The target is a UPF0033 domain-containing protein from Methanomicrobiales.

Target sequence: MHADRYVDCKGSFCQAPMFMLKDGMDPLERGSILKVDVDAEATKEDVKVWAKRMGHEVVETEKASGVTTFYIRKAGT

Starting minibinder sequence: HLSPRQRARQSRRQYRELLRNDQAAVAGFERQLARLRRAGNAPAEAASVERILAGLYPEIADVKEGQRRGEDFPVFKRRAFDKQIRESKQ

Predicted complex (target, then binder):
């Protein structure tokens, strides 16, 4: 799937991923796609909650070898 | 069901783990920033790392305060997450 920006959150958990998500999403135009890689189980849930709370949409999720990749569309398509 | 003492011990362990993780993240980003500044050829990437560090430094202070006050870790975590969401919306 196409993505306009990539953020690597592997090996990270708790609050650090949330700052990385904000930094990755902020410069994007509405409707753009942020790709995020995550491996910690707690971070997988936090990313979904963050996207919902920010009004963004997880449009695709891929899973391979313990890594989950989220494709998140910035609100306002 | 954890007793109050068991809950307090678990909470103290969770604070220590979070602080270690946040401090390791800061150290990693600080090394990355030093490399980017030395190279001088990726100012946008350096600014990105600077913004992330600007969020992490206050977060570490908040974690230390919750730890000092003995705040129950799940309560702290929910409050910190809600704060990050609010601040992300500006």
């Amino acid at each position: 799937m196409h993505a306009d920006r990539y953020v690597d959150c592997k090996g990270s958990f708790c609050q650090a991923p949330m700052f990385m998500l904000k930094d990755g999403m902020d410069p994007l135009e509405r409707g753009s796609i942020l790709k995020v890689d995550v491996d910690a189980e707690a971070t997988k849930e936090d990313v979904k909650v963050w996207a919902k709370r920010m009004g963004h949409e997880v449009v695709e999720t891929e899973k391979a070898s313990g890594v989950t990749t989220f494709y998140i569309r910035k609100a306002g398509t | 069901h954890l007793s109050p003492r068991q809950r307090a011990r678990q909470s103290r362990r969770q604070y220590r783990e979070l602080l270690r993780n946040d401090q390791a993240a800061v150290a990693g980003f600080e090394r990355q920033l030093a490399r980017l500044r030395r190279a001088g050829n990726a100012p946008a990437e350096a600014a990105s790392v600077e913004r992330i560090l600007a969020g992490l430094y206050p977060e570490i202070a908040d974690v230390k305060e919750g730890q000092r006050r003995g705040e129950d870790f799940p309560v702290f975590k929910r409050r910190a997450f809600d704060k990050q969401i609010r601040e992300s919306k500006q």

All structures and binding outcomes here are computed predictions, not experimental measurements.

Problem. The starting binder is the first working design. What happens with F to Y at position 29 (helix 1), I to Y at position 52 (helix 2) and K to F at position 89 (helix 3)?

Solution. The variant is predicted to be strongly deleterious and is dropped. Originally, binder F29 and I52 lie against target M20, I52 also meets target D23, and K89 hydrogen-bonds to the backbone of target R53. The variant cannot be placed reliably on the target, so contacts cannot identify the cause.

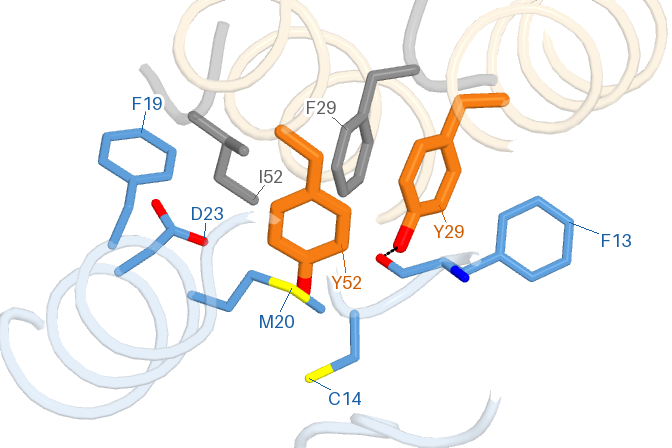
The edits I to Y at position 52 and F to Y at position 29 near target F19, M20 and D23, with old side chains gray, new ones orange and target residues blue. Dashes in these pictures mark polar contacts in a single prediction; the description keeps to bonds found in a majority of the models.

Problem. How does the binder fare with F to Y at position 81 and D to Y at position 82, in helix 3?

Solution. The calculation strongly disfavors this pair, which is discarded. Binder Y81 keeps F81's contacts with target M18, V49 and W50 and hydrogen-bonds to the W50 backbone, but loses D46. Y82 replaces a salt bridge to target R53 with an uncharged hydrogen bond and packing. Losing that charge pair may be costly, though neither edit is isolated.

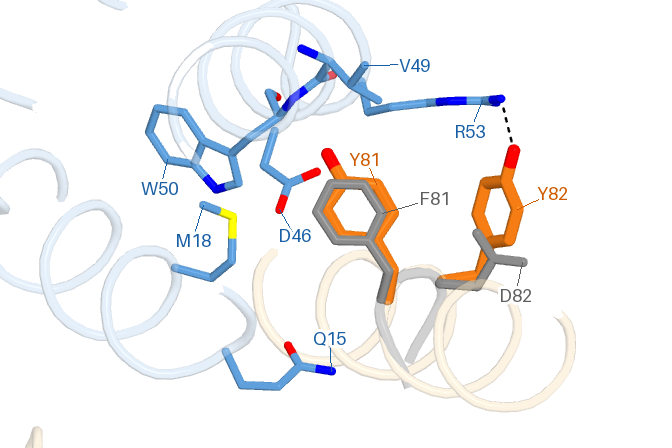
The edits F to Y at position 81 and D to Y at position 82, near target D46, W50 and R53.

Problem. What follows from Q to R at position 10 and A to D at position 25, in binder helix 1?

Solution. Together they are predicted to boost binding, and both enter the working design. Position 10 has no lasting hold on the target either way. Where A25 only grazed target A16, D25 rests against S12 and A16 and accepts a hydrogen bond from the F13 backbone. Contacts also shift along the other helices, so the gain cannot be assigned to D25 alone.

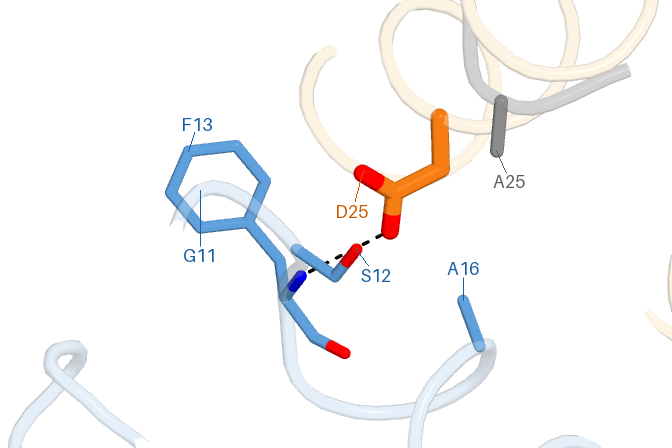
The edit A to D at position 25, near target S12, F13 and A16.

Problem. What does K to R at position 77, in binder helix 3, do?

Solution. It is expected to enhance affinity and is kept. In the working design, K77 only skims target C14 and D46, whereas R77 forms a salt bridge with D46. Binder S88 also gains a backbone hydrogen bond with target K22. Arginine's longer reach and broad charged tip probably engage the carboxylate more readily.

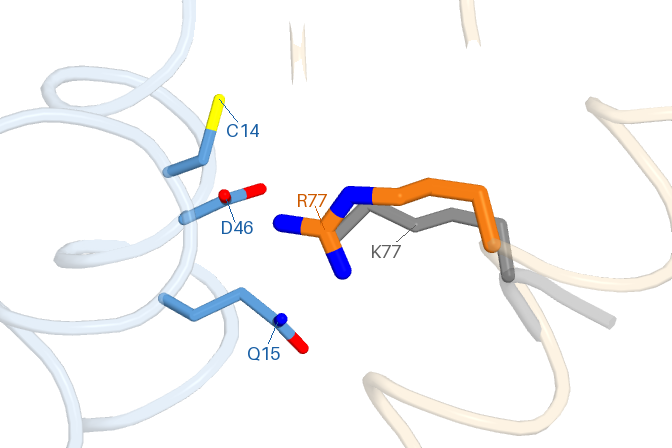
The edit K to R at position 77, near target C14, Q15 and D46.

Problem. Does N to Q at position 21, in binder helix 1, matter?

Solution. The edit is predicted to be neutral and is not retained. Both amides lie against target F13, and the extra methylene finds no new partner here.

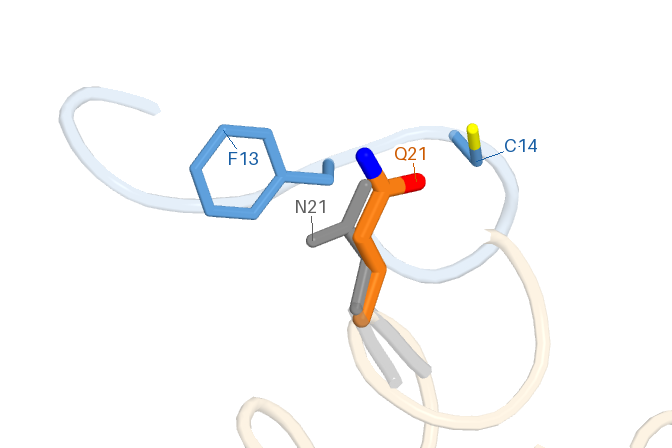
The edit N to Q at position 21, near target F13 and C14.

Problem. What about G to A at position 66, in binder helix 2?

Solution. Predicted binding is essentially unchanged, so G66 stays. Neither residue engages the target, and a backbone hydrogen bond with target K22 merely moves from binder S88 to E87. Alanine generally suits helices better than glycine, but no benefit shows.

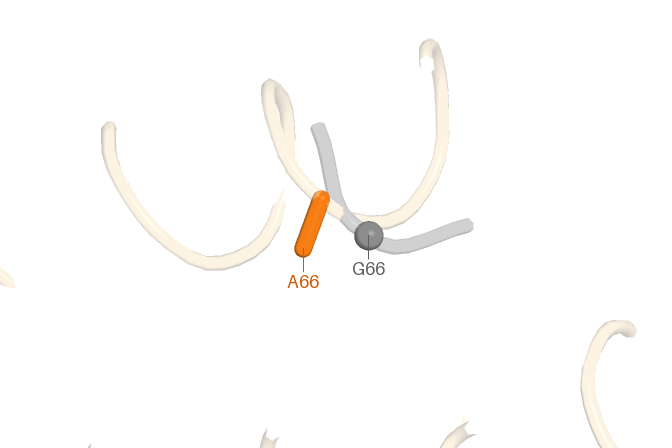
The edit G to A at position 66, with no target residue close enough to draw.

Problem. How does Q to F at position 84, in binder helix 3, affect binding?

Solution. This variant is predicted to bind more tightly and becomes the working design. Q84 hydrogen-bonded to target Q15 and touched M18, while F84 nestles among M18, F19, K22 and W50. Neighboring binder F81 and I85 gain contact with target W50 and M54, respectively, although S88 loses its hydrogen bonds. Covering this largely hydrophobic patch with a ring appears to outweigh the lost polar interactions.

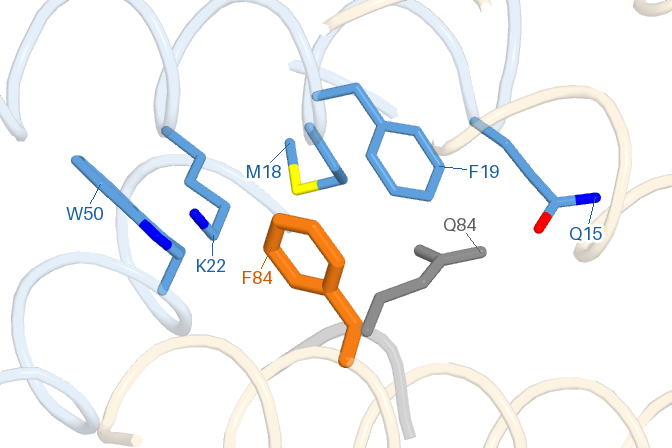
The edit Q to F at position 84, near target M18, F19, K22 and W50.

Problem. What comes of G to N at position 28 (binder helix 1) with V to D at position 75 (helix 3)?

Solution. The calculation is indifferent to the pair, and neither is adopted. Both positions lack a sustained target contact before and after, which probably explains why added polarity matters little.

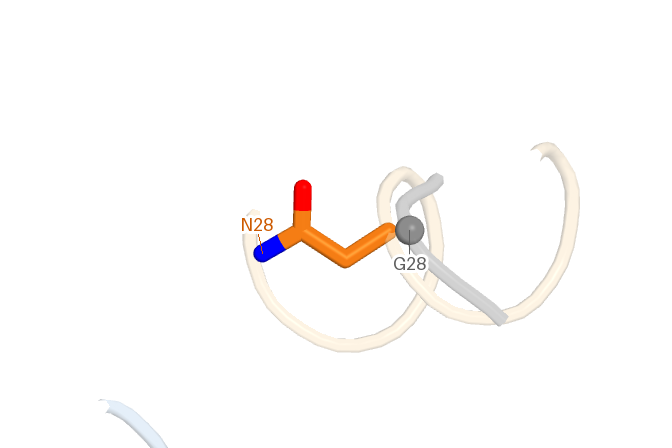
The edit G to N at position 28, with no target residue close enough to draw.

Problem. Consider L to A at position 18 and N to Q at position 21 (binder helix 1), with E to Y at position 59 (helix 2). What is the result?

Solution. The combination is predicted to be beneficial, and all three carry forward. A18 largely gives up L18's contact with target C14. Q21 stays against target F13 and now hydrogen-bonds to the G11 backbone, while binder D25 switches its hydrogen bond from target F13 to S12. Y59 lies against target Q15, without E59's hydrogen bond there or its contact with F19. Since Q21 alone was neutral, the gain presumably needs at least one of the other edits, perhaps by letting helix 1 settle differently against the loop.

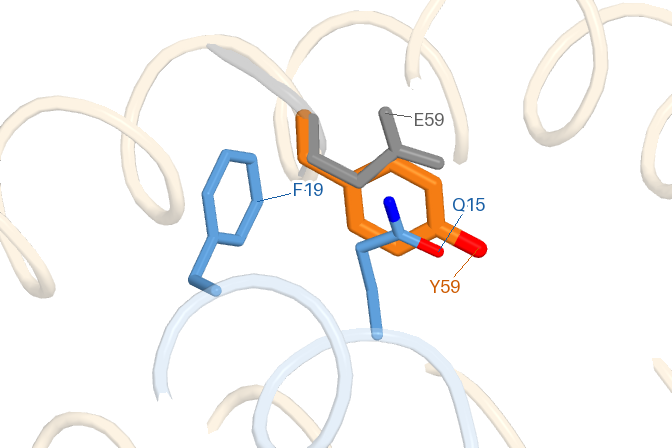
The edit E to Y at position 59, near target Q15 and F19.

Problem. How does the binder respond to F to Y at position 29 (helix 1), with R to K at position 77 and K to Y at position 89 (helix 3)?

Solution. These edits are predicted to diminish binding and are set aside. Y29 still meets target M20, and Y89 preserves the contacts with target M54 and the R53 backbone. K77, however, loses R77's salt bridge to target D46 and hydrogen bond to Q15. That reversal is the likeliest cause, given arginine's earlier advantage, though the tyrosines may contribute.

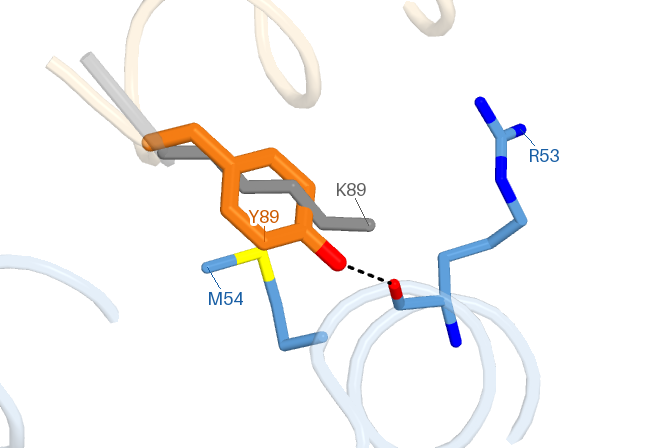
The edit K to Y at position 89, near target R53 and M54.

Problem. What is the effect of E to R at position 17 (binder helix 1), L to F at position 56 (helix 2) and F to K at position 81 (helix 3)?

Solution. Little change in affinity is expected, and the working design stands. R17 loses a marginal contact with target F13, while F56 covers target Q15, A16 and F19 as leucine did. K81 abandons the ring's contacts with target M18, V49 and W50 and takes over the D46 salt bridge from binder R77. The contacts do not explain why so much lost packing is tolerated, and the edits may offset one another.

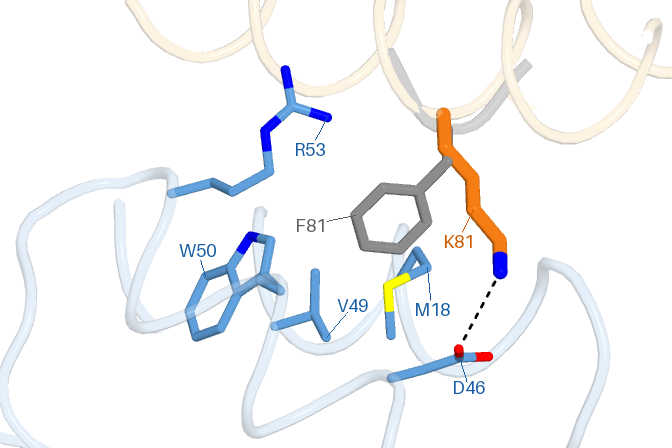
The edit F to K at position 81, near target M18, D46, V49 and W50.

Problem. What does L to M at position 56, in binder helix 2, change?

Solution. The calculation rates the two about equally, so L56 remains. Methionine covers the same target residues, Q15, A16 and F19. As with phenylalanine, this suggests that the site accepts hydrophobic side chains of several shapes.

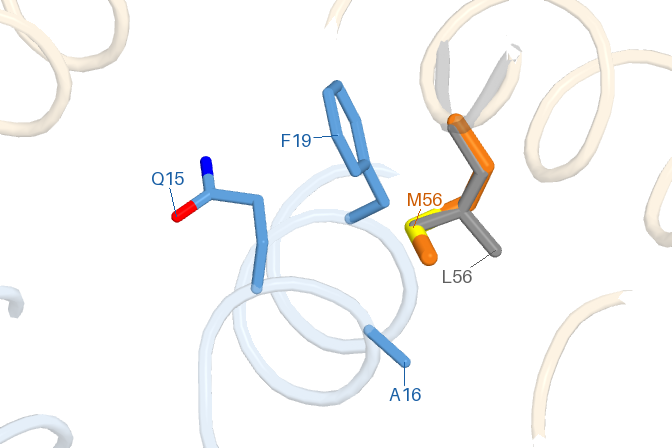
The edit L to M at position 56, near target Q15, A16 and F19.

Problem. How does I to Y at position 52, in binder helix 2, fare by itself?

Solution. Its predicted effect is neutral, and I52 is retained. Both side chains lie across target F19, M20 and D23. There is apparently room for a ring, so Y52 alone is unlikely to explain the first variant's large loss, although the surrounding design has since changed.

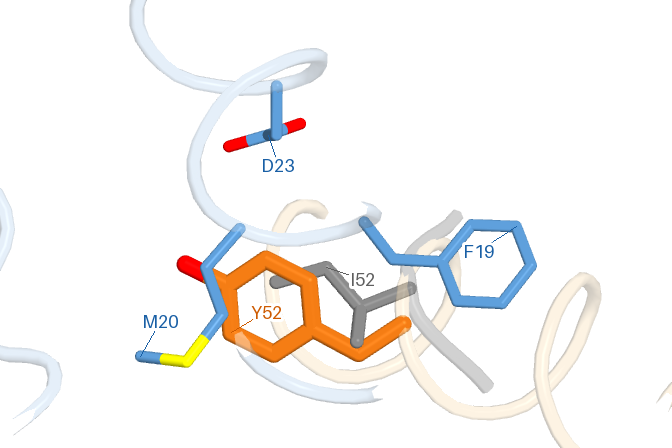
The edit I to Y at position 52, near target F19, M20 and D23.

Problem. What happens with D to A at position 25, in binder helix 1?

Solution. The variant is predicted to bind about as well, and D25 stays. Alanine loses the hydrogen bond to target S12 and only brushes A16, while binder Q21 picks up target C14. Whatever aspartate contributed earlier, it seems dispensable in this setting.

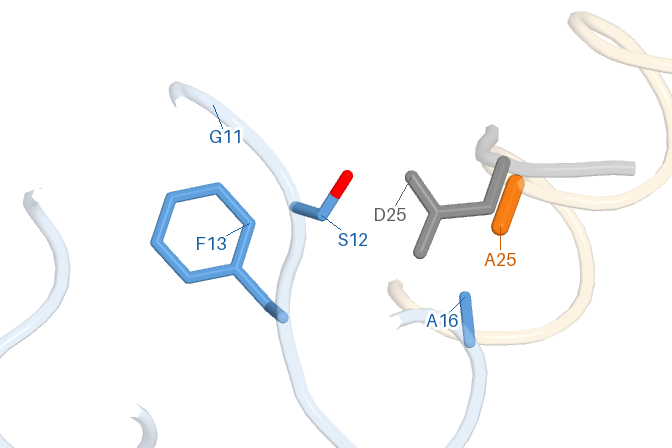
The edit D to A at position 25, near target S12 and A16.

Problem. Take Q to L at position 21 (binder helix 1), S to N at position 48 (helix 2) and K to D at position 89 (helix 3). How does binding respond?

Solution. The set is expected to reduce affinity and is not kept. L21 touches target F13 and C14 but cannot hydrogen-bond to G11. N48 meets target D23 without serine's hydrogen bond. D89 loses the bond to the backbone of target R53, whose carbonyl needs a donor, and most contact with M54. These losses may add up, but their shares are unknown.

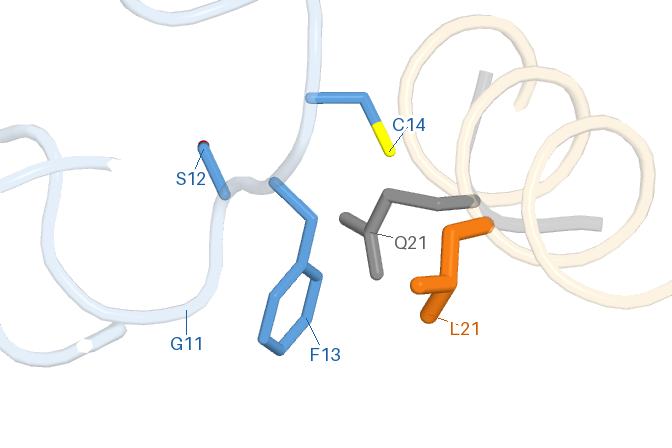
The edit Q to L at position 21, near target G11, F13 and C14.

Problem. What follows from Q to T at position 21, in binder helix 1?

Solution. No appreciable change is predicted, so Q21 remains. Threonine keeps the contact with target F13 but loses the G11 hydrogen bond, while binder D25 shifts its own from target S12 to the F13 backbone. The G11 bond therefore looks optional.

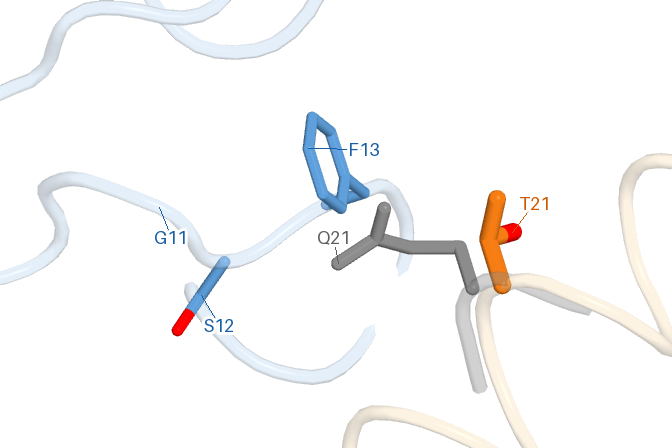
The edit Q to T at position 21, near target G11, S12 and F13.

Problem. What is the outcome of Q to L at position 21 (binder helix 1), with S to Y at position 48 and G to I at position 55 (helix 2)?

Solution. This variant is predicted to bind much more weakly and is discarded. L21 again trades the target G11 bond for contact with C14. Y48 lies against target F19 and D23 without serine's hydrogen bond, and I55 presses on F19, which glycine scarcely reached. Binder I52 loses target D23. The added bulk may crowd helix 2 against the target, though no edit is isolated.

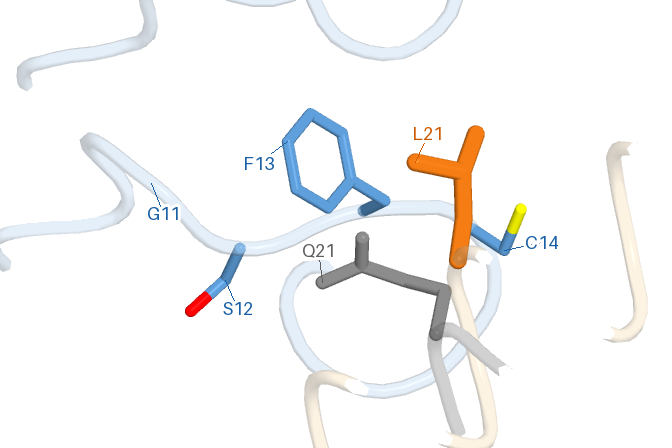
The edit Q to L at position 21, near target G11, S12, F13 and C14.

Problem. How does S to K at position 88, in binder helix 3, affect binding?

Solution. The edit is disfavored by the calculation, and S88 stays. Serine fits against target K22 and M54, whereas lysine keeps only K22. Lost packing and a positive charge beside another lysine are both plausible causes.

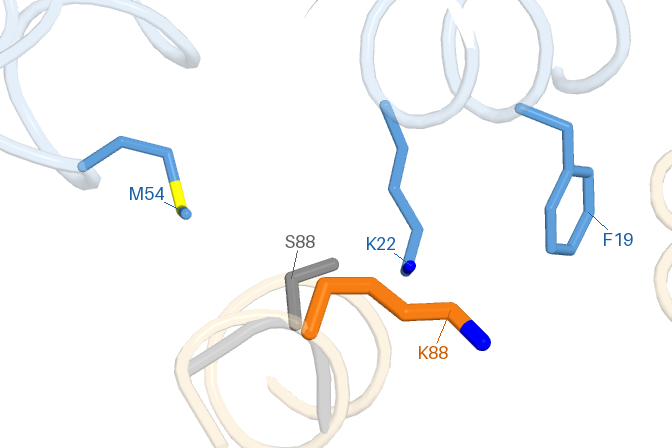
The edit S to K at position 88, near target K22 and M54.

The best design overall carries R10, A18, Q21, D25, Y59, R77 and F84. It is predicted to bind far more tightly than the starting binder, with a confidently modelled interface.

Final sequence: HLSPRQRARRSRRQYREALRQDQADVAGFERQLARLRRAGNAPAEAASVERILAGLYPYIADVKEGQRRGEDFPVFRRRAFDKFIRESKQ

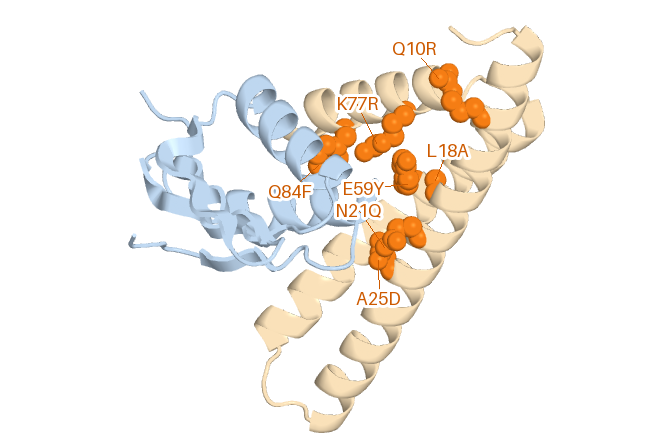
The final complex, with the target pale blue, the binder pale orange and side chains that differ from the start as orange spheres.

The predictions favor a binder that covers the target's hydrophobic helical surface and pairs with the charges around it. The clearest preferences are in binder helix 3: an aromatic ring at position 84 against target M18, F19 and W50, and arginine at 77 for target D46. Binder F81 and I85 extend the hydrophobic cover, although lysine at 81 is tolerated in one combination. Binder D82 pairs with target R53, and K89 donates a hydrogen bond to its backbone.

In binder helix 2, positions 52 and 56 accept various large, mostly nonpolar side chains over target A16, F19 and M20, while S48 and R51 engage target D23. In helix 1, F29 covers target M20, and positions 21 and 25 meet the target loop around F13 with no single hydrogen bond appearing essential.

The calculations argue against lysine at binder positions 77 and 88. On weaker evidence from combined edits, they also discourage tyrosines at 81 and 82 together, added bulk at 48 and 55, leucine at 21 and an acidic residue at 89.